Changing a minibinder against a bacterial DUF4304 domain-containing protein

The target is a bacterial DUF4304 domain-containing protein.

Target sequence: MNADFEKIFFKELRAILKKNDFLKLNTLNYFYNNSYIQCMFNIQKSKYSKQYYFNLCAKKTSPDISPKEISWGADLILRLENLFPKYSFLIKGINFDENKDKQNYFDFLNLLDTYFLIEIKKLTNIEIFENYIKMQQI

Starting binder: GLREELARLKRLIKAAKQEIRAYREQYEKAGSPDDADRAGQGMEAVDNRMQDLKSQAFAVFLELQQ

Structure prediction before any mutation:
Amino acid sequence: MNADFEKIFFKELRAILKKNDFLKLNTLNYFYNNSYIQCMFNIQKSKYSKQYYFNLCAKKTSPDISPKEISWGADLILRLENLFPKYSFLIKGINFDENKDKQNYFDFLNLLDTYFLIEIKKLTNIEIFENYIKMQQI
Amino acid sequence: GLREELARLKRLIKAAKQEIRAYREQYEKAGSPDDADRAGQGMEAVDNRMQDLKSQAFAVFLELQQ
């Protein structure tokens, strides 16, 4: 039953986000920020299937601005697979309509914990943020 | 060469954006739930293709910077 596995997958995904210092805004949006840049990890479910997409939204901010205001004016918007094209098949393979090898889902979670979130946090460095702004404009 | 490939990818991304806009108009003007769902599924499919094109363009862009 894919529904039970889907629950287990997202329970673990959210635990990984928290372990890596991402703070929960709601069940679909987790963020990591410093005084100048707020970065959001967004979980998006397809309206037409049990396919999921992962979005990265970052914007310049200040220490006095509430994190709840960021969903509405990101300077940088990327799909997760845009940052990690080598792993696009794993990232885009998070779909619970199909009986897929569960190892691929665990490989995604391991990469999220050991690699993706570490690199995503670097978006709160202003020089790195500005480089991705240039890439986005191609 | 890489510059020509990047230019081709940019043109394909622009075309995909135009397709998404067309599907969005169909979605907004749909006269039935079935027509709205077809337009929405079209938007999602084109968006996924556009993201693949963007990933390729980012890789080419980074290679040109080296």
């Amino acid at each position: 039953m894919n529904a039970d596995f889907e629950k287990i997958f997202f329970k673990e995904l959210r635990a990984i986000l928290k372990k890596n210092d991402f703070l929960k805004l709601n069940t679909l949006n987790y963020f990591y920020n410093n005084s100048y840049i707020q970065c959001m990890f967004n979980i998006q479910k397809s309206k037409y299937s049990k396919q999921y997409y992962f979005n990265l939204c970052a914007k310049k901010t200040s220490p006095d601005i509430s994190p709840k205001e960021i969903s509405w004016g990101a300077d940088l918007i990327l799909r997760l697979e845009n940052l990690f094209p080598k792993y696009s098949f794993l990232i885009k393979g998070i779909n619970f309509d199909e009986n897929k090898d569960k190892q691929n889902y665990f490989d995604f979670l391991n990469l999220l914990d050991t690699y993706f979130l570490i690199e995503i946090k670097k978006l709160t460095n202003i020089e790195i943020f500005e480089n991705y702004i240039k890439m986005q404009q191609i | 060469g890489l510059r020509e490939e990047l230019a081709r990818l940019k043109r394909l991304i622009k075309a995909a954006k135009q397709e998404i806009r067309a599907y969005r108009e169909q979605y907004e003007k749909a006269g039935s739930p079935d027509d709205a769902d077809r337009a929405g599924q079209g938007m999602e499919a084109v968006d996924n293709r556009m993201q693949d094109l963007k990933s390729q363009a980012f890789a080419v862009f980074l290679e040109l910077q080296q």

All structures and binding effects described here come from computation rather than experiment.

The first variant makes the change S55T in the binder's second helix, and the modelled interaction gets stronger. Serine hydrogen-bonds to the target's N82. Threonine keeps that bond and also rests against the target's P85, so the gain probably comes from adding a methyl group beside the proline ring without giving up the hydroxyl. This variant becomes the current lead.

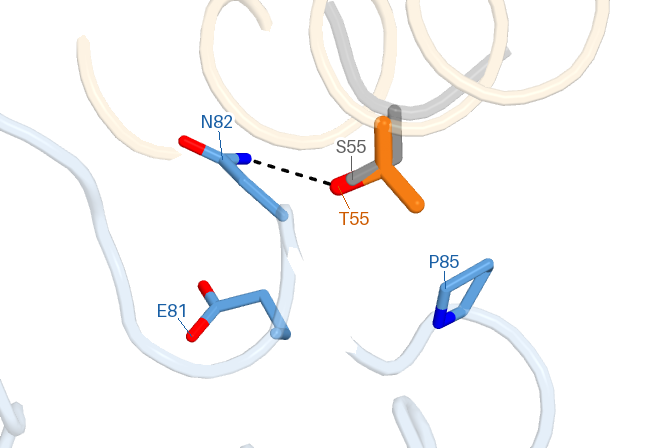
S55T beside target E81, N82 and P85, with the old side chain in gray, the new one in orange and target residues in blue. Throughout, dashed lines are the polar contacts of just the one model drawn; some don't hold up in repeat predictions, and the text doesn't count them.

Next, E44Q is predicted to impair binding severely. The binder's E44, also in the second helix, hydrogen-bonds to the target's S46 and Y53 and lies against the Y53 ring. Glutamine is nearly the same size but uncharged, and may be a poorer partner for those two hydroxyls. The variant cannot be placed reliably on the target, so this explanation rests on the old contacts alone. E44 stays.

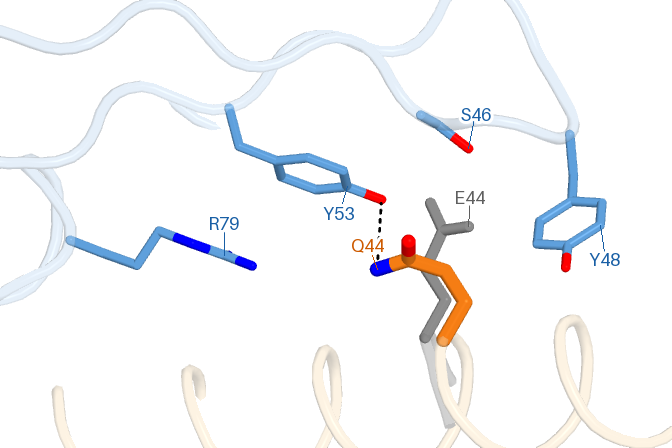
E44Q with target S46, Y48, Y53 and R79.

In the binder's first helix, K10H leaves predicted binding about the same. Lysine leans on I138, the last residue of the target sequence. Histidine does so too and adds a hydrogen bond to its backbone. A bond at an exposed chain end may be worth little more than the bonds to water it replaces, and the change is not kept.

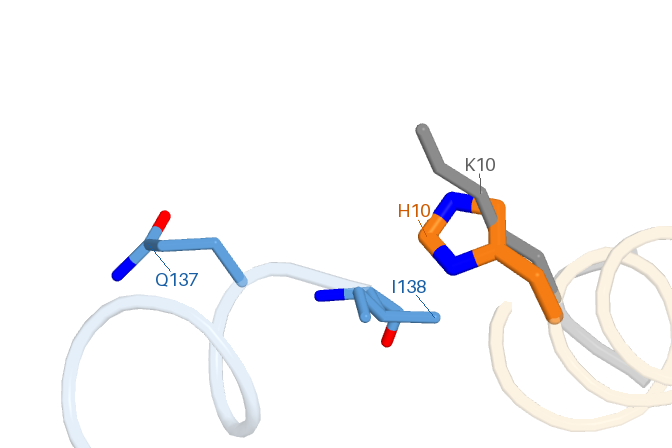
K10H near target Q137 and I138.

D37G, in the second helix, is expected to reduce affinity. Both aspartate and glycine only graze the target's Y48. Elsewhere, the hydrogen bond from binder Y27 to target K47 disappears, while binder E44 and T55 gain packing against target Y48 and N82, respectively. Glycine may loosen the helix, though the contacts alone do not settle the cause. The current lead keeps D37.

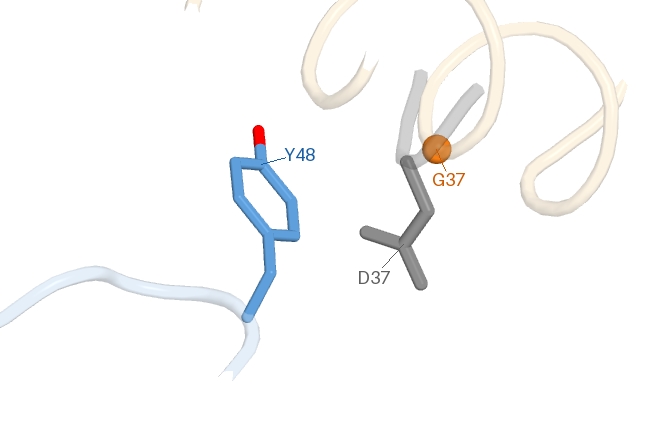
D37G and the target's Y48.

With G40S, about one turn along the same helix, the modelled interaction gets much weaker. The binder's G40 sits just within reach of the target's Y48, and the serine variant yields no dependable bound structure. Even a small side chain may crowd this spot, but there are no new contacts to check that against. The change is dropped.

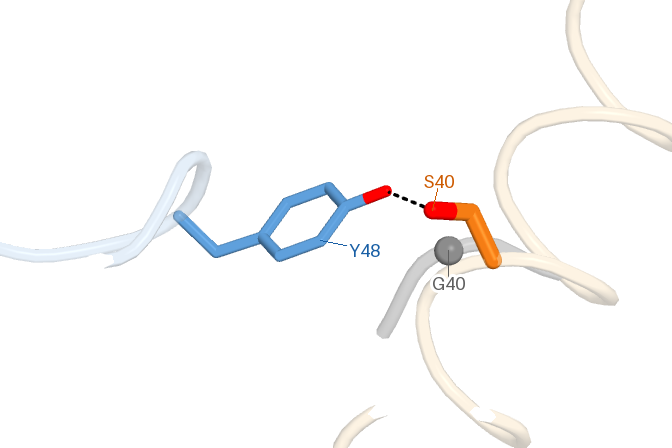
G40S next to target Y48.

The first-helix change L6I has no appreciable effect on expected affinity. Leucine only brushes the target's I138, and isoleucine makes no lasting contact with the target. The bond from binder Y27 to target K47 is lost here too, which suggests that its loss alone does not explain the cost of D37G. L6 is retained.

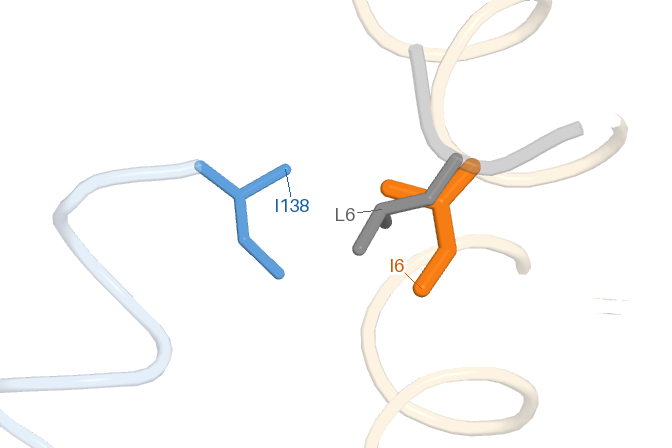
L6I with target I138.

F58N, in the second helix, is predicted to impair binding. The phenylalanine ring lies against the target's L78, N82 and M135. Asparagine still touches M135 and forms a hydrogen bond to the N82 backbone, but no longer reaches L78, and binder Y27 again loses its bond to target K47. A small polar group seems a poor substitute for a broad ring on this largely nonpolar patch, so F58 stays.

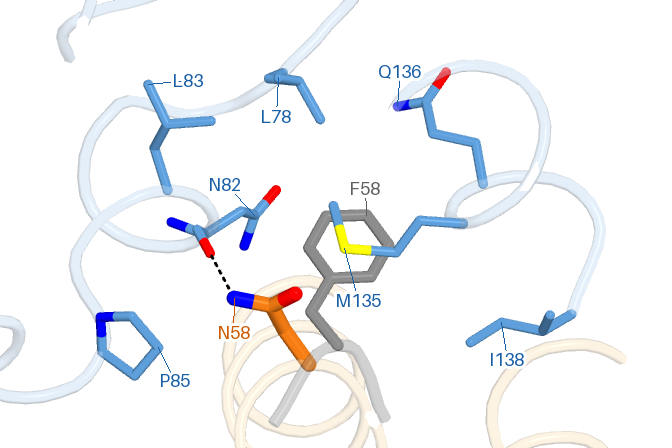
F58N among target L78, N82, L83, P85, M135, Q136 and I138.

Back in the first helix, K10I leaves the modelled interaction essentially unchanged. Isoleucine contacts the target's I138, as lysine does. Three quite different side chains have now performed alike here, suggesting that this contact asks for little specific chemistry. The current lead still carries only S55T.

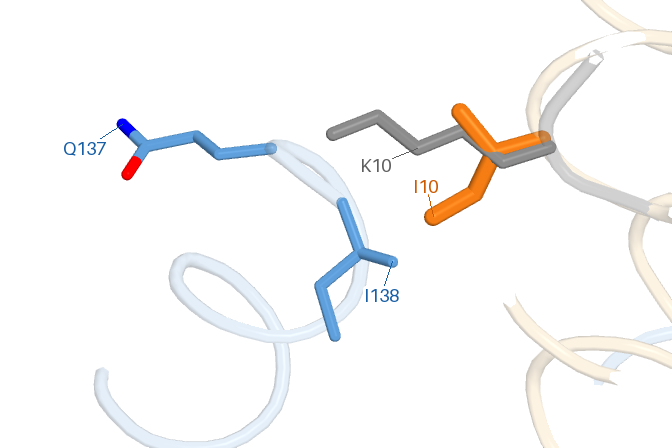
K10I beside target Q137 and I138.

Near the end of the second helix, L62F is expected to enhance affinity. In the current lead, leucine has no consistent contact with the target, whereas phenylalanine reaches the target's Y132. The larger ring probably spans a gap and offers a flat surface that suits another aromatic side chain. L62F joins S55T in the current lead.

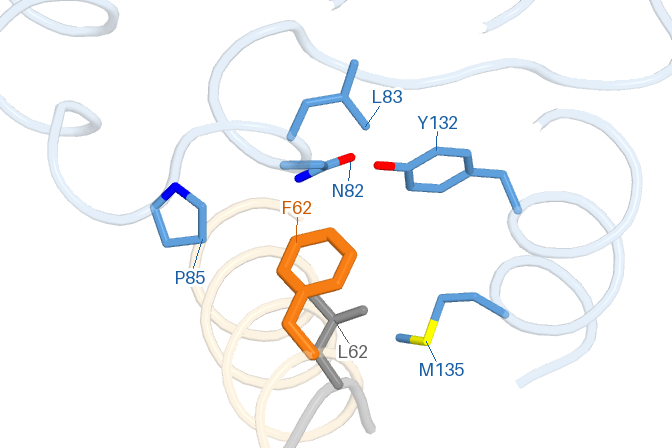
L62F with target N82, L83, P85, Y132 and M135.

D37E makes little difference to predicted binding. Glutamate keeps the negative charge and is one carbon longer, turning a glancing touch on the target's Y48 into real packing. That contact brings no evident benefit, perhaps because holding a more flexible side chain in place has its own cost. The change is not carried forward.

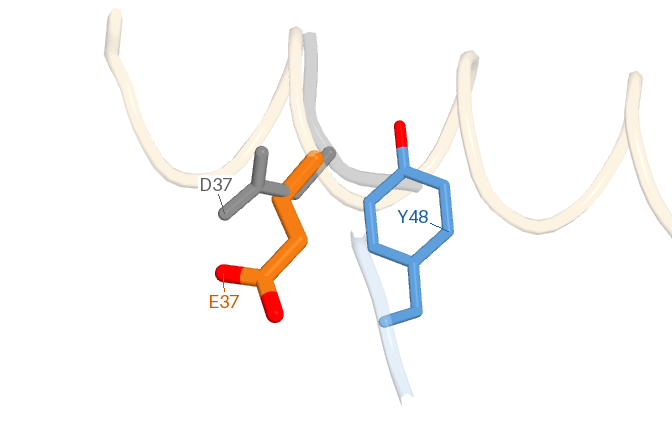
D37E near target Y48.

The modelled interaction gets weaker with G40Q. Where glycine scarcely meets the target's Y48, glutamine lies against it and hydrogen-bonds to the target's K47. However, the binder's E44, one turn away, loses its packing against target Y53. The added side chain appears to make its contacts at the expense of a more valuable neighbour, and G40 is kept.

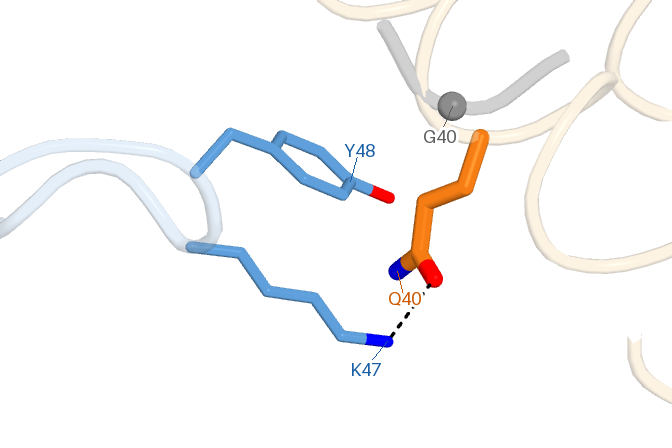
G40Q with target K47 and Y48.

In the middle of the second helix, Q51W is expected to reduce affinity sharply. Glutamine lies along the target's R79 and has a backbone hydrogen bond with the target's N82. Tryptophan touches target L78, R79 and N82, but that bond is gone, as is the one from binder N48 to R79. The bulky ring likely disturbs the polar network around the arginine, even though it touches more residues. Q51 remains.

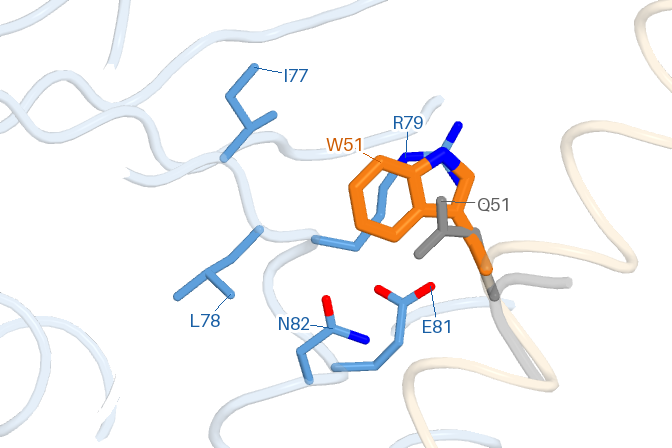
Q51W among target I77, L78, R79, E81 and N82.

F62M revisits the recently added ring and is predicted to impair binding. Methionine contacts the target's M135 instead of Y132. Binder F61 gains a contact with target I138, while binder A59 loses one with target P85. Both leucine and methionine trail phenylalanine here, which suggests that the position needs the ring's fit against Y132 as well as nonpolar character. F62 stays.

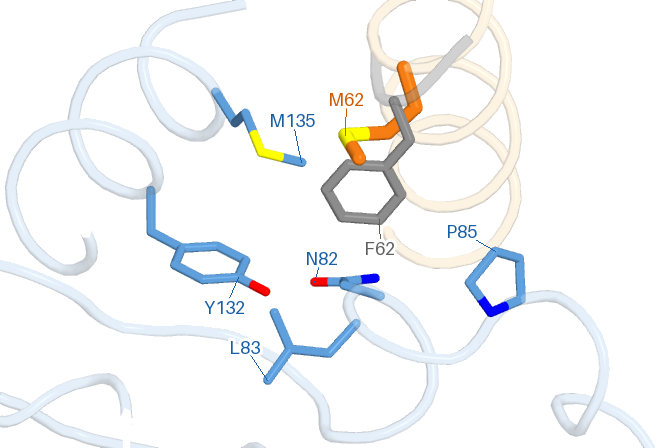
F62M with target N82, L83, P85, Y132 and M135.

One residue earlier, F61N leaves expected affinity about where it is. Phenylalanine touches the target's N131 and M135, and asparagine keeps only the M135 contact. Since the same substitution is costly at binder position 58, the ring at 61 seems to contribute much less on balance. The current lead is unchanged.

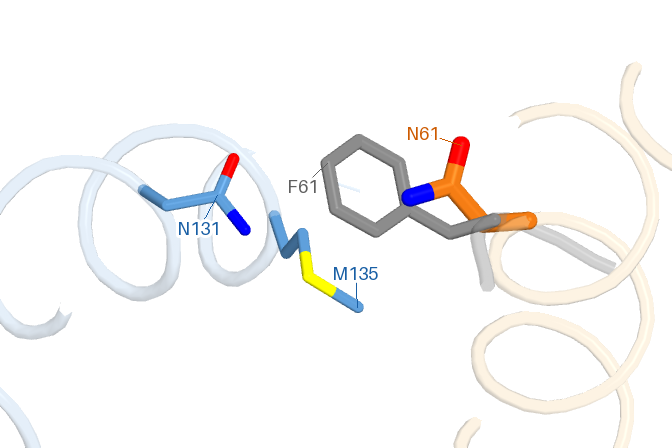
F61N beside target N131 and M135.

G40S comes up again, now in a binder carrying F62, and the modelled interaction gets weaker. This time the contacts can be read: serine hydrogen-bonds to the target's Y48, which glycine only skims, but binder E44 stops packing against target Y53. Glutamine causes the same loss, supporting the idea that a side chain at position 40 interferes with how E44 sits. Glycine is retained.

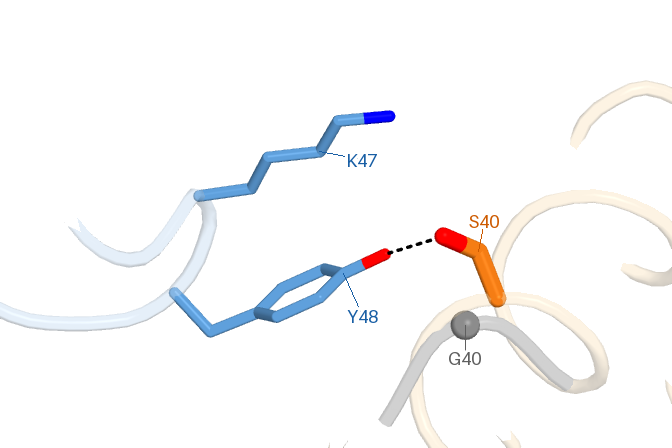
G40S with target K47 and Y48.

F61M is predicted to improve binding greatly. Methionine keeps the contact with the target's M135 and exchanges N131 for I138, while binder T55 gains packing against target E81. A flexible nonpolar chain may settle against M135 and I138 more comfortably than a rigid ring, whereas asparagine is probably too short and polar to do so. F61M enters the current lead alongside S55T and L62F.

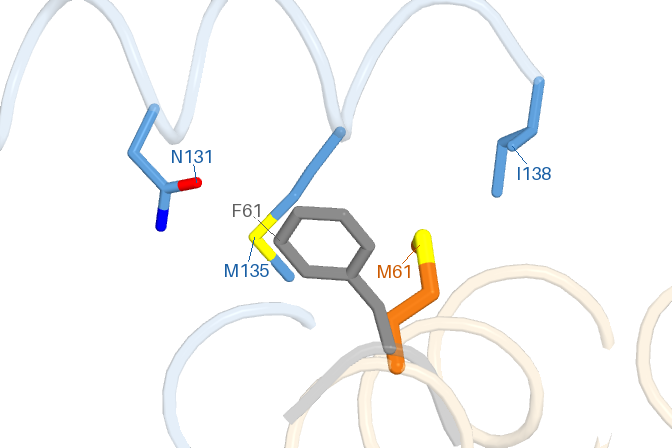
F61M near target N131, M135 and I138.

Repeated on this current lead, E44Q is again expected to reduce affinity by a large margin. Glutamine rests against the target's Y48 and Y53 but makes neither of glutamate's hydrogen bonds to S46 and Y53. The binder's N48 also loses its packing against target Y53 and its bond to target R79. The carboxylate therefore seems to organize several neighbouring contacts, and E44 is kept.

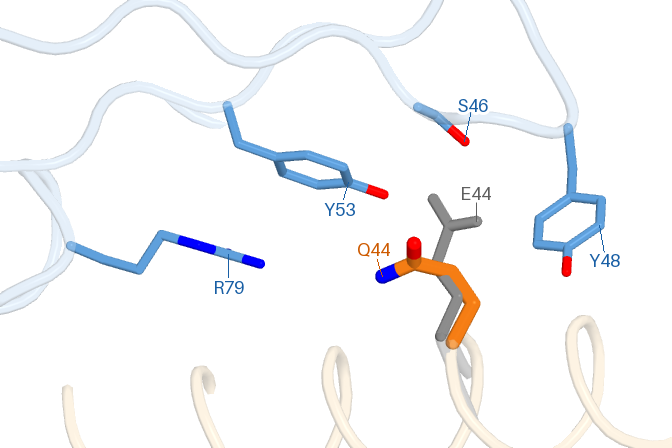
E44Q among target S46, Y48, Y53 and R79.

A36K, early in the second helix, is neutral for predicted binding. Alanine and lysine both make only marginal contact with the target's Y48, so the extra length and positive charge apparently find no partner. The change is not adopted.

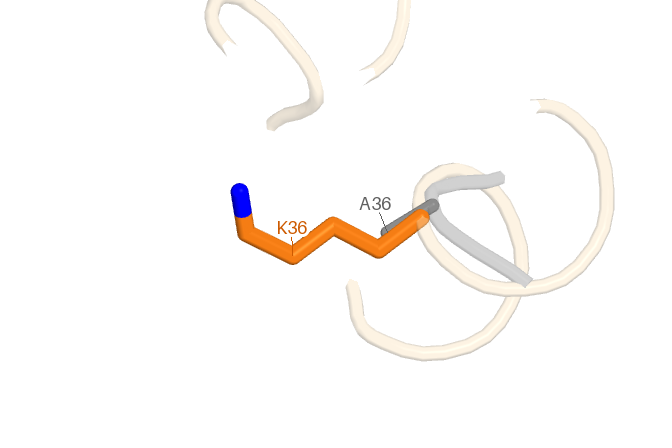
A36K, with no target residue near enough to be drawn.

The best design overall carries S55T, F61M and L62F. Its interface is modelled with confidence, and it is predicted to bind far better than the starting binder.

Final binder: GLREELARLKRLIKAAKQEIRAYREQYEKAGSPDDADRAGQGMEAVDNRMQDLKTQAFAVMFELQQ

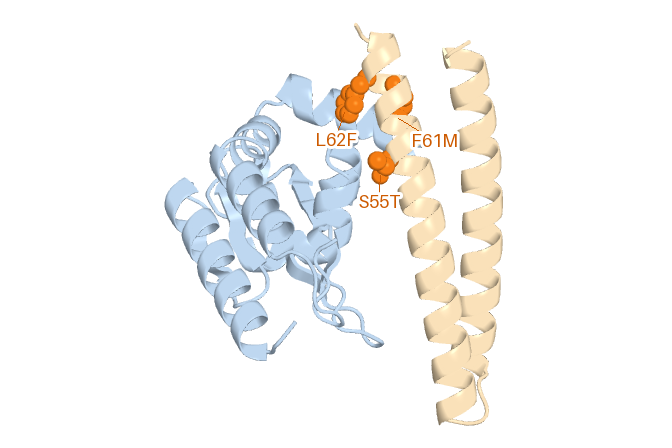
The whole final complex, with the target in pale blue, the binder in pale orange and the side chains of S55T, F61M and L62F as orange spheres.

Against this target, the predictions favor a binder whose second helix presents a polar stretch followed by a nonpolar one. The polar stretch calls for glutamate at 44 to bond with target S46 and Y53, and for glycine at 40, apparently to leave room near target Y48. Binder N48 bonds to target Y53 and R79, with Q51 lying along that arginine. Binder D47 and D52 form salt bridges with target R79 and K92, respectively, although no variant tests positions 47, 48 or 52 directly.

Further along, the predictions favor threonine at 55 to meet target N82 and P85, phenylalanine at 58 over target L78 and M135, methionine at 61 against target M135 and I138, and phenylalanine at 62 to reach target Y132. Binder positions 6, 10 and 36 are indifferent to the changes tried, and 37 accepts either acidic residue. The modelled results argue against glycine at 37, a side chain at 40, neutralizing E44, a bulky ring at 51, and giving up the rings at 58 or 62. In these predictions, a new hydrogen bond or contact is a poor trade when it disturbs the network around the target's Y53 and R79.